A tryptophan on a helix is the bulkiest residue at the site studied here, on a toxin from Verrucomicrobiota. The site also includes aliphatic side chains, a phenylalanine on a short strand, and both basic and acidic residues.

The target sequence, which may be one domain of the toxin, is: MNLEFTKAAVGDLKSIRQYTLETWGGEKEEVYLNDLWKMFEYILDDSSRWRFRNDLFPGCQVASQGRHVILFRVQGNTLQIVRILQSAMDFPSHLKGNE

The starting design is an 87-residue minibinder: SEEEARRAVRRFQRALVRFLRELLRRGIRDLSEEEARRYKREIRRIARRYGVDPSKVTFLFAMRLLMSAGSEDEFVEMMKLLSKIFQ

Backbone model:
Amino acid sequence: MNLEFTKAAVGDLKSIRQYTLETWGGEKEEVYLNDLWKMFEYILDDSSRWRFRNDLFPGCQVASQGRHVILFRVQGNTLQIVRILQSAMDFPSHLKGNE
Amino acid sequence: SEEEARRAVRRFQRALVRFLRELLRRGIRDLSEEEARRYKREIRRIARRYGVDPSKVTFLFAMRLLMSAGSEDEFVEMMKLLSKIFQ
């Protein structure tokens, strides 16, 4: 199964890296990003385990890691990371496109 | 020194970006297992050339270097390719 990121998820990763560096320093940033990557690998191992949130977008599944929730979907043989949002965020507001 | 190490990483970053751009320019999108291993070895050879420890060149390490390069659209394409190389 292939791993892909949306443009928005890439932006989320960049924001997480910047915030973590500024707030906790480089060592903790490295640990935190490694933990996110390990969670991506864990999801790849069995994507069927994770709760569906079809109310957010069709096929949406969610997994928590640290202070973030990974929003993803499986399309064919591809696991697509759609967004990586803070746990306290209002997900519908951050997913609005045409509302 | 730390300054020299940081300079080495920046030189490796630029070379890594050039390498991935060249693959994308050639239209390389899918890789056999043998191709992936070959490109992974090439990336690590580039790291060694610039004084970066090849054993530390993981997918996450390379991904972090790419996050500061180019447009978000280009980054997405480079990450897809990198994912195939390191899988």

All structures, and all gains or losses in binding, are computed rather than measured. Each design is compared with its parent, the best design so far.

At the start, helix 3 of the binder places R64 and M67 against target residues L13, R17, E30 and L33. Binder helix 4 meets target E4, F5, K7 and V10, with a salt bridge from binder D73 to K7.

The first design combines R64K and E72I. In the parent, binder R64 hydrogen-bonds to the backbone of target E30 and rests on L33, while binder E72 lies against target K7. The design underperforms in silico. It yields no reliable model of the complex, so the loss cannot be traced to a contact or to either substitution.

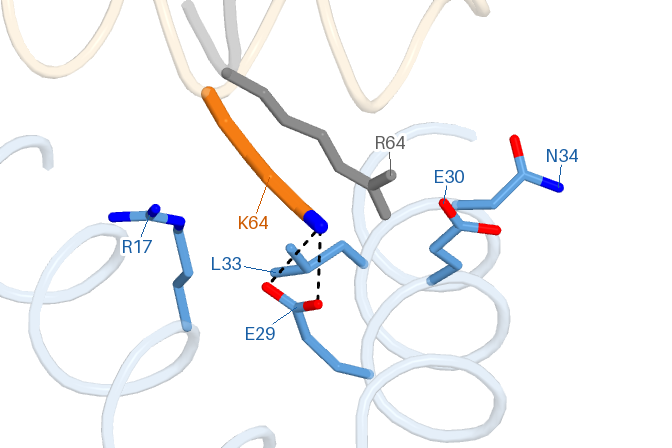
Close-up of R64K, with the old side chain in gray, the new one in orange, and target residues including E30, L33 and N34 in blue. Here and below, any dashes link polar atoms that lie close in one sampled model; the text follows the consensus of the predictions, so the two can differ.

E72R and S83A both alter helix 4, where binder E72 contacts target K7 and binder S83 grazes target L3. This pair also underperforms the starting design in silico, and its placement on the target is uncertain. An arginine near target K7 and K14 might be repelled, but its effect is not separated from that of S83A.

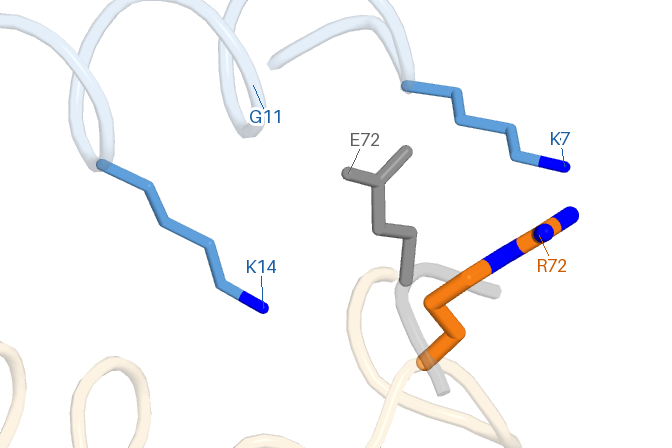
E72R, superimposed on the parent's pose, near target K7, G11 and K14.

L60R puts a long, positively charged side chain on helix 3, replacing a leucine that only brushes target N34. In silico, the variant underperforms. No dependable pose is available to explain why, and the starting design remains the parent.

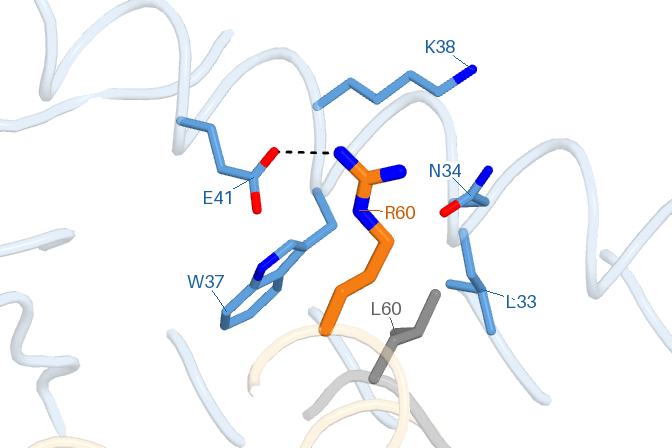
L60R with target N34, W37, K38 and E41.

The next design pairs M67L with F75Y. Binder M67 sits against target L13, R17 and L33, and binder F75, on helix 4, against target V10. Together the substitutions outperform the parent by a wide margin in silico, and both are carried forward. L67 contacts target L13, R17 and the tryptophan, W37, and its backbone hydrogen-bonds to K14, while Y75 stays on V10. Elsewhere, binder R64 gains a hydrogen bond to target N34, and binder E72 reaches K14. The two helices may seat better as a result, though neither substitution can be credited alone.

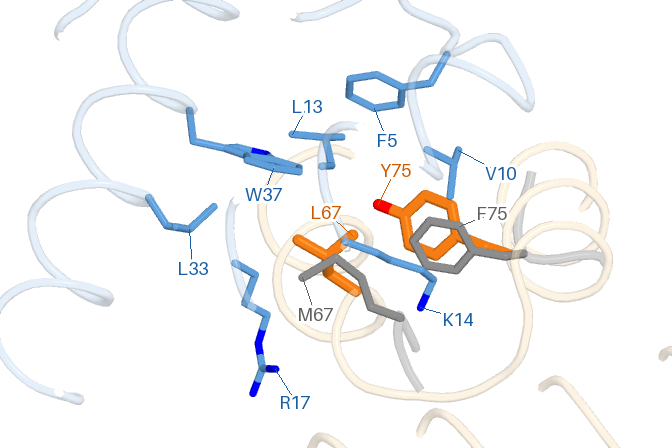
M67L and F75Y among target F5, V10, L13, K14, R17 and W37.

M63G removes a helix 3 side chain that makes only marginal contact with target W37. The design outperforms in silico and becomes the parent. G63 is likewise at the edge of contact with W37. Binder S83 gains a hydrogen bond to the backbone of target L3, while binder L67 loses its bond to K14. Glycine usually destabilizes a helix, so the benefit plausibly comes from leaving room beside the tryptophan.

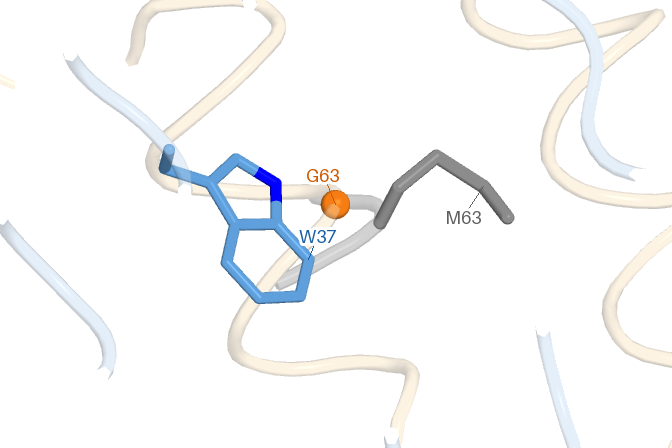
M63G beside target W37.

L60R is now tested in this parent, where binder L60 rests against target W37. Here it outperforms in silico and is retained. R60 lies along target W37, K38 and E41, hydrogen-bonds to N34 and forms a salt bridge with E41, and the backbone bond from binder L67 to K14 returns. Arginine suits such a patch because its aliphatic stem can cover a ring while its charged tip reaches an acid. Since the same substitution hurt the starting design, its value appears to depend on the intervening changes at 63, 67 and 75.

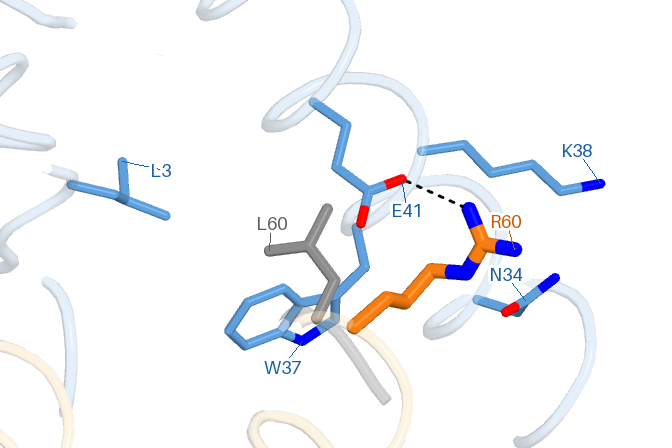
L60R with target L3, N34, W37, K38 and E41.

Y75A trims the binder tyrosine that covers target F5 and V10 down to a methyl group. The alanine design underperforms in silico. A75 only skims V10, and binder L67 loses its contacts with target K14 and R17. A new salt bridge from binder K80 to target E4 and a contact from binder K84 to target N2 do not compensate. The ring probably both fills this hydrophobic patch and helps position the neighboring helix.

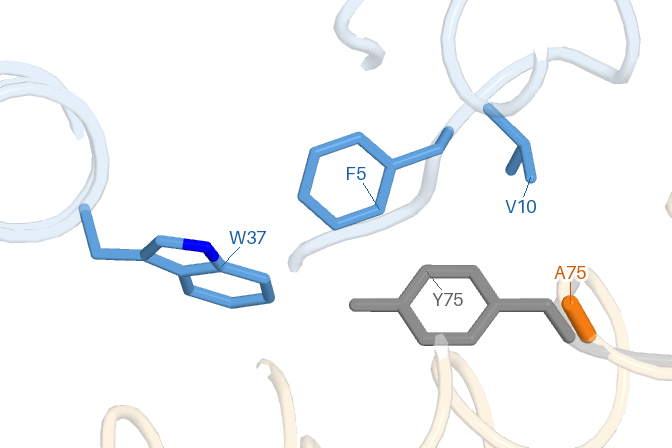
Y75A facing target F5, V10 and W37.

L67P replaces the binder leucine that nestles among target L13, K14 and R17 and bonds to K14 through its backbone. The variant severely underperforms in silico, and the complex cannot be modelled with confidence. Proline lacks the amide hydrogen used in helical bonding, so it likely distorts helix 3 where it meets the target.

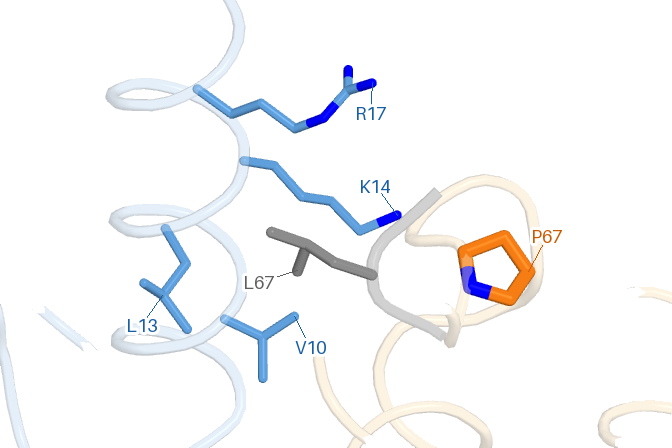
L67P, overlaid on the parent's pose, with target V10, L13, K14 and R17.

G63R introduces a large, charged side chain where the binder's glycine scarcely reaches target W37. In silico, this design underperforms by a wide margin. It has no trustworthy pose, but crowding at the tryptophan would fit glycine faring better than both methionine and arginine.

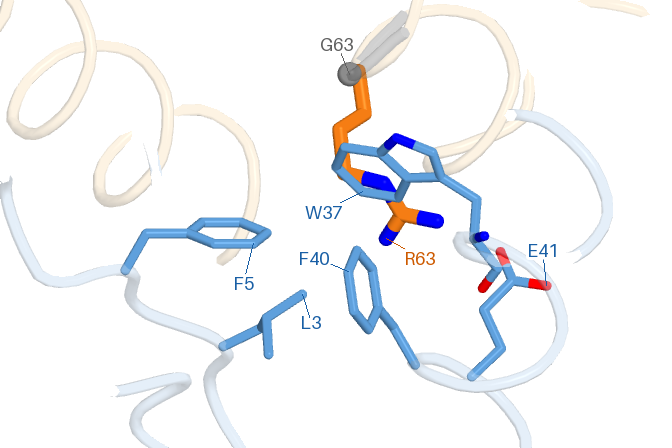
G63R, placed on the parent's pose, near target L3, F5, W37, F40 and E41.

F59L shrinks a helix 3 residue that presses against target L3 and W37. The leucine design outperforms in silico and takes over as parent. L59 touches both residues only lightly. Binder R64 regains its hydrogen bond to the backbone of target E30 and leaves L33, while binder R60 comes close to the like charge of target K38. These mixed changes do not clearly explain the gain, although less bulk near W37 may again let the helix settle.

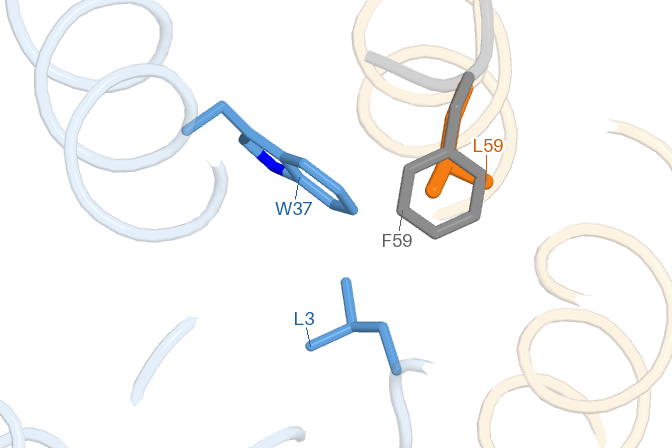
F59L next to target L3 and W37.

R60V exchanges the binder arginine, which spans target W37 and K38 and bonds to N34 and E41, for a short branched residue. The result underperforms in silico. V60 still touches W37 and E41, and binder Y75 picks up W37, but the polar bonds at 60 are gone, as is the bond from binder R64 to target E30. Those interactions seem to outweigh any relief from repulsion by K38.

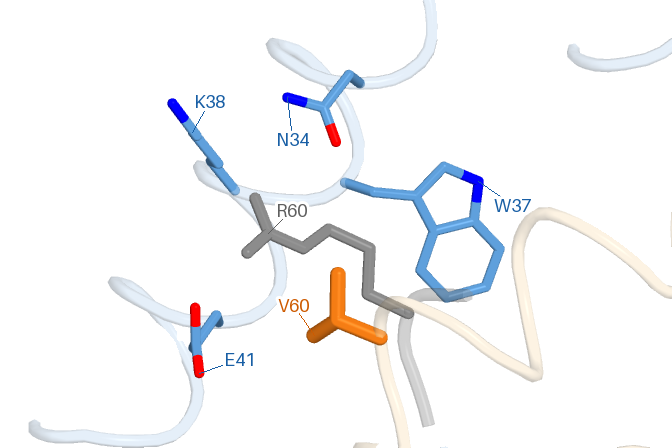
R60V with target N34, W37, K38 and E41.

Another design combines E72Q, K80N and Q87M. Binder E72 lies across target K7, V10, G11 and K14, binder K80 meets target E4, and the binder's terminal Q87 has glancing contact with target M1, N2 and N77. The combination strongly underperforms in silico. Q72 holds no stable contact, N80 keeps E4 and adds a hydrogen bond to the backbone of target F5, and M87 remains peripheral. Despite some added packing elsewhere, binder R60 loses its salt bridge to E41 and binder R64 its bond to E30. These losses may account for the decline, which cannot be assigned to one substitution.

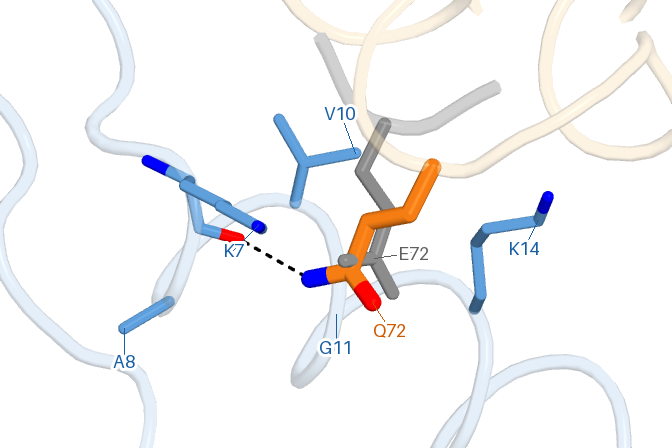
E72Q alongside target K7, V10, G11 and K14.

L67Y places an aromatic ring where the binder's leucine meets target L13, K14 and R17. Tyrosine underperforms leucine in silico. Y67 retains L13 and R17, reaches L33 and hydrogen-bonds to W37, but it gives up K14, and binder E72 loses target G11. The larger ring may shift the fit enough to cancel the value of its hydrogen bond.

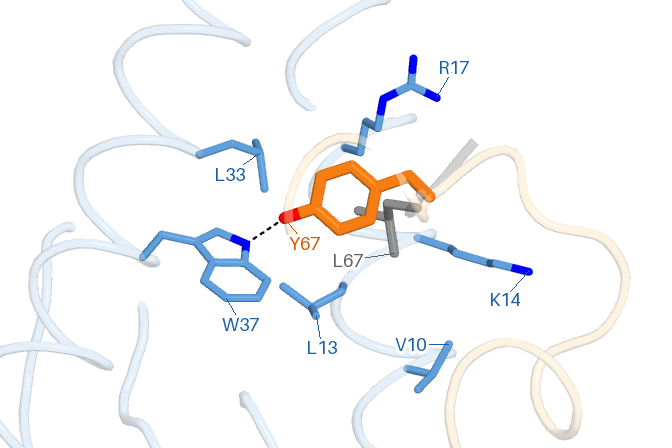
L67Y among target L13, K14, R17, L33 and W37.

L67Y is then paired with S83T. In the parent, L67 has the same contacts, and binder S83 sits against target L3 and hydrogen-bonds to its backbone. The pair underperforms heavily in silico. Y67 now contacts only R17, T83 touches L3 without the hydrogen bond, and binder R64 loses target E30 and N34. The deficit exceeds that of L67Y alone, suggesting that the branched threonine adds a cost, perhaps because its hydroxyl is less well placed against the strand.

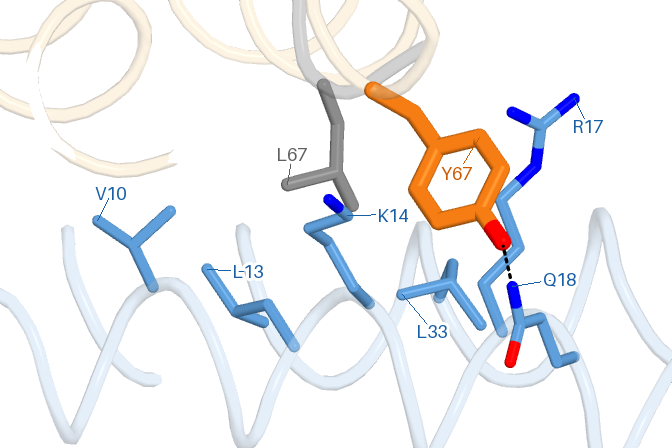
L67Y with target V10, L13, K14, R17 and Q18.

L67D brings a negative charge to the same binder position, where leucine contacts target L13 and the basic K14 and R17. This substitution underperforms in silico. D67 forms a salt bridge with R17 but loses the leucine's packing. The patch apparently rewards nonpolar contact with L13 and the stems of the basic residues more than it rewards charge pairing.

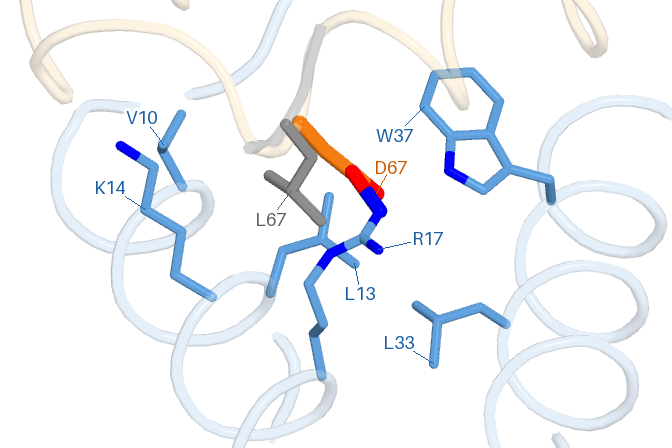
D67 of the L67D design near target L13, K14 and R17.

R64K is next made alone, at a binder arginine that bonds to the backbone of target E30 and leans on N34 and W37. The design roughly matches the parent in silico and is not adopted. K64 keeps only the W37 contact, which implies that the bond to E30 is dispensable in this parent and is unlikely by itself to explain the earlier losses.

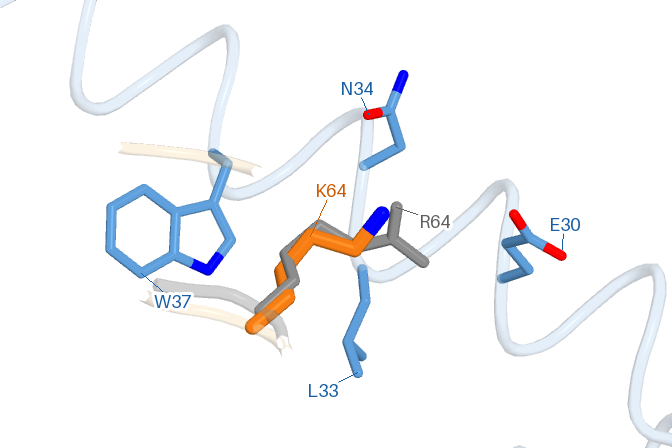
R64K with target E30, L33, N34 and W37.

L67Y and K80N together change the binder leucine that contacts target L13, K14 and R17 and the binder lysine beside target E4. In silico, the design greatly underperforms. Y67 makes the contacts it made alone, and N80 keeps E4 and bonds to the backbone of target F5. However, binder E72 loses target K14, binder D73 loses packing against target K7, and binder R64 loses its bond to E30. Comparison with L67Y alone points to an added cost from K80N, possibly from removing a positive charge near E4.

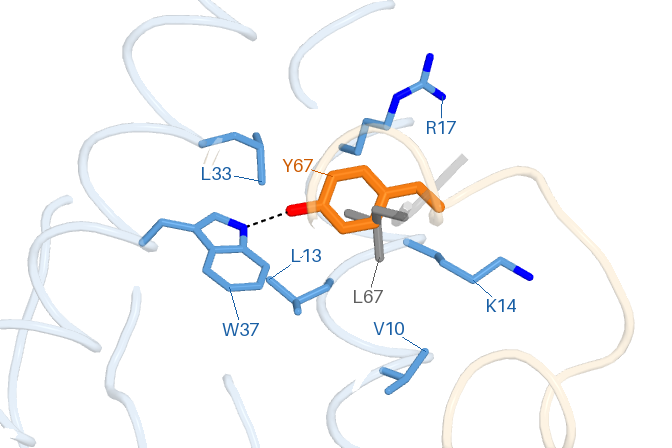
L67Y surrounded by target V10, L13, K14, R17, L33 and W37.

D73E lengthens the helix 4 acid that lies against target K7 and forms a salt bridge with it. Performance in silico is essentially unchanged, and the parent keeps D73. E73 preserves both interactions, although binder E72 slips off K7. The flexible lysine can probably accommodate either acid.

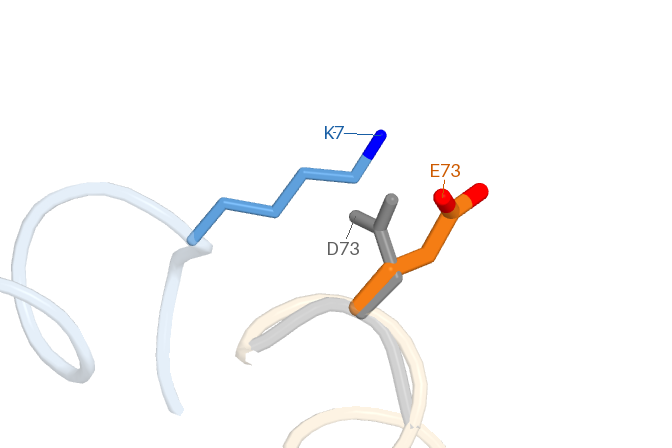
D73E opposite target K7.

G70V, E72N and M79I are introduced together. Binder G70, in the loop between helices 3 and 4, bonds to target K14 through its backbone. Binder E72 spans target K7, V10, G11 and K14, and binder M79 contacts target F5 and W37. This design outperforms the parent in silico, and all three substitutions are kept. V70 preserves the backbone bond, N72 touches V10 and K14 and hydrogen-bonds to the latter, and I79 adds target L3 to F5 and W37. Binder V76 also meets K7. Better bonding to K14 and broader hydrophobic contact are both plausible causes, but the individual contributions are unresolved.

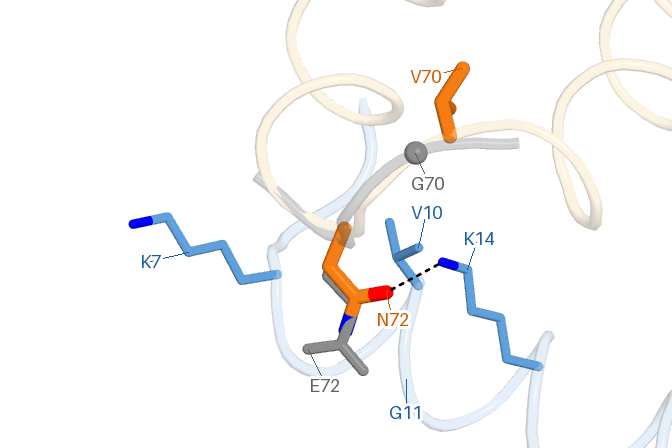
E72N and G70V with target K7, V10, G11 and K14.

That design is the best overall. It far outperforms the start in silico, and its interface is predicted with confidence. It carries F59L, L60R, M63G, M67L, G70V, E72N, F75Y and M79I.

Its sequence is: SEEEARRAVRRFQRALVRFLRELLRRGIRDLSEEEARRYKREIRRIARRYGVDPSKVTLRFAGRLLLSAVSNDEYVEMIKLLSKIFQ

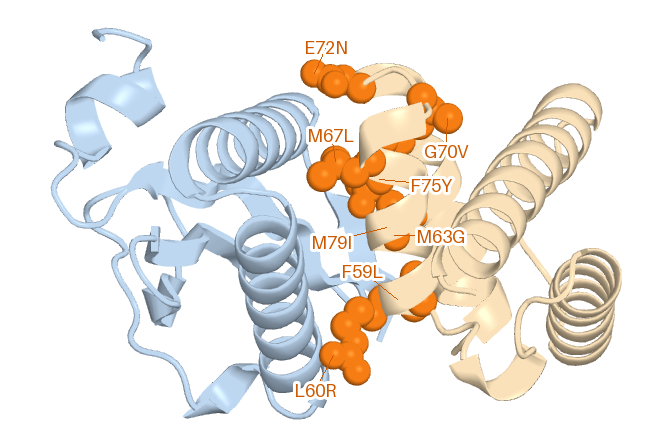
The whole final complex, with the target in pale blue, the binder in pale orange, and side chains that differ from the start as orange spheres.

For this target, the predictions favor a hydrophobic center built from binder positions 67, 75 and 79. Leucine at 67 fits against target L13, K14 and R17, and an aromatic ring at 75 covers F5 and V10. Isoleucine at 79, tested only in combination, spans L3, F5 and W37. Beside target W37 the predictions favor less bulk, with glycine at binder position 63 and leucine at 59.

Polar contacts surround this center. Arginine at binder position 60 pairs with target E41, though it is favored only after the changes at 63, 67 and 75. Either acid at 73 serves target K7, and either arginine or lysine serves at 64. In the best model, the binder's backbone at 70 and asparagine at 72 bond to target K14, lysine at 80 lies beside E4, and serine at 83 bonds to the backbone of L3.

The predictions disfavor proline, aspartate or tyrosine at 67, arginine at 63, alanine at 75 and valine in place of arginine at 60. Asparagine at 80 and threonine at 83 also appear costly, at least alongside tyrosine at 67. An added hydrogen bond or salt bridge is not expected to improve binding when it comes at the expense of the central packing.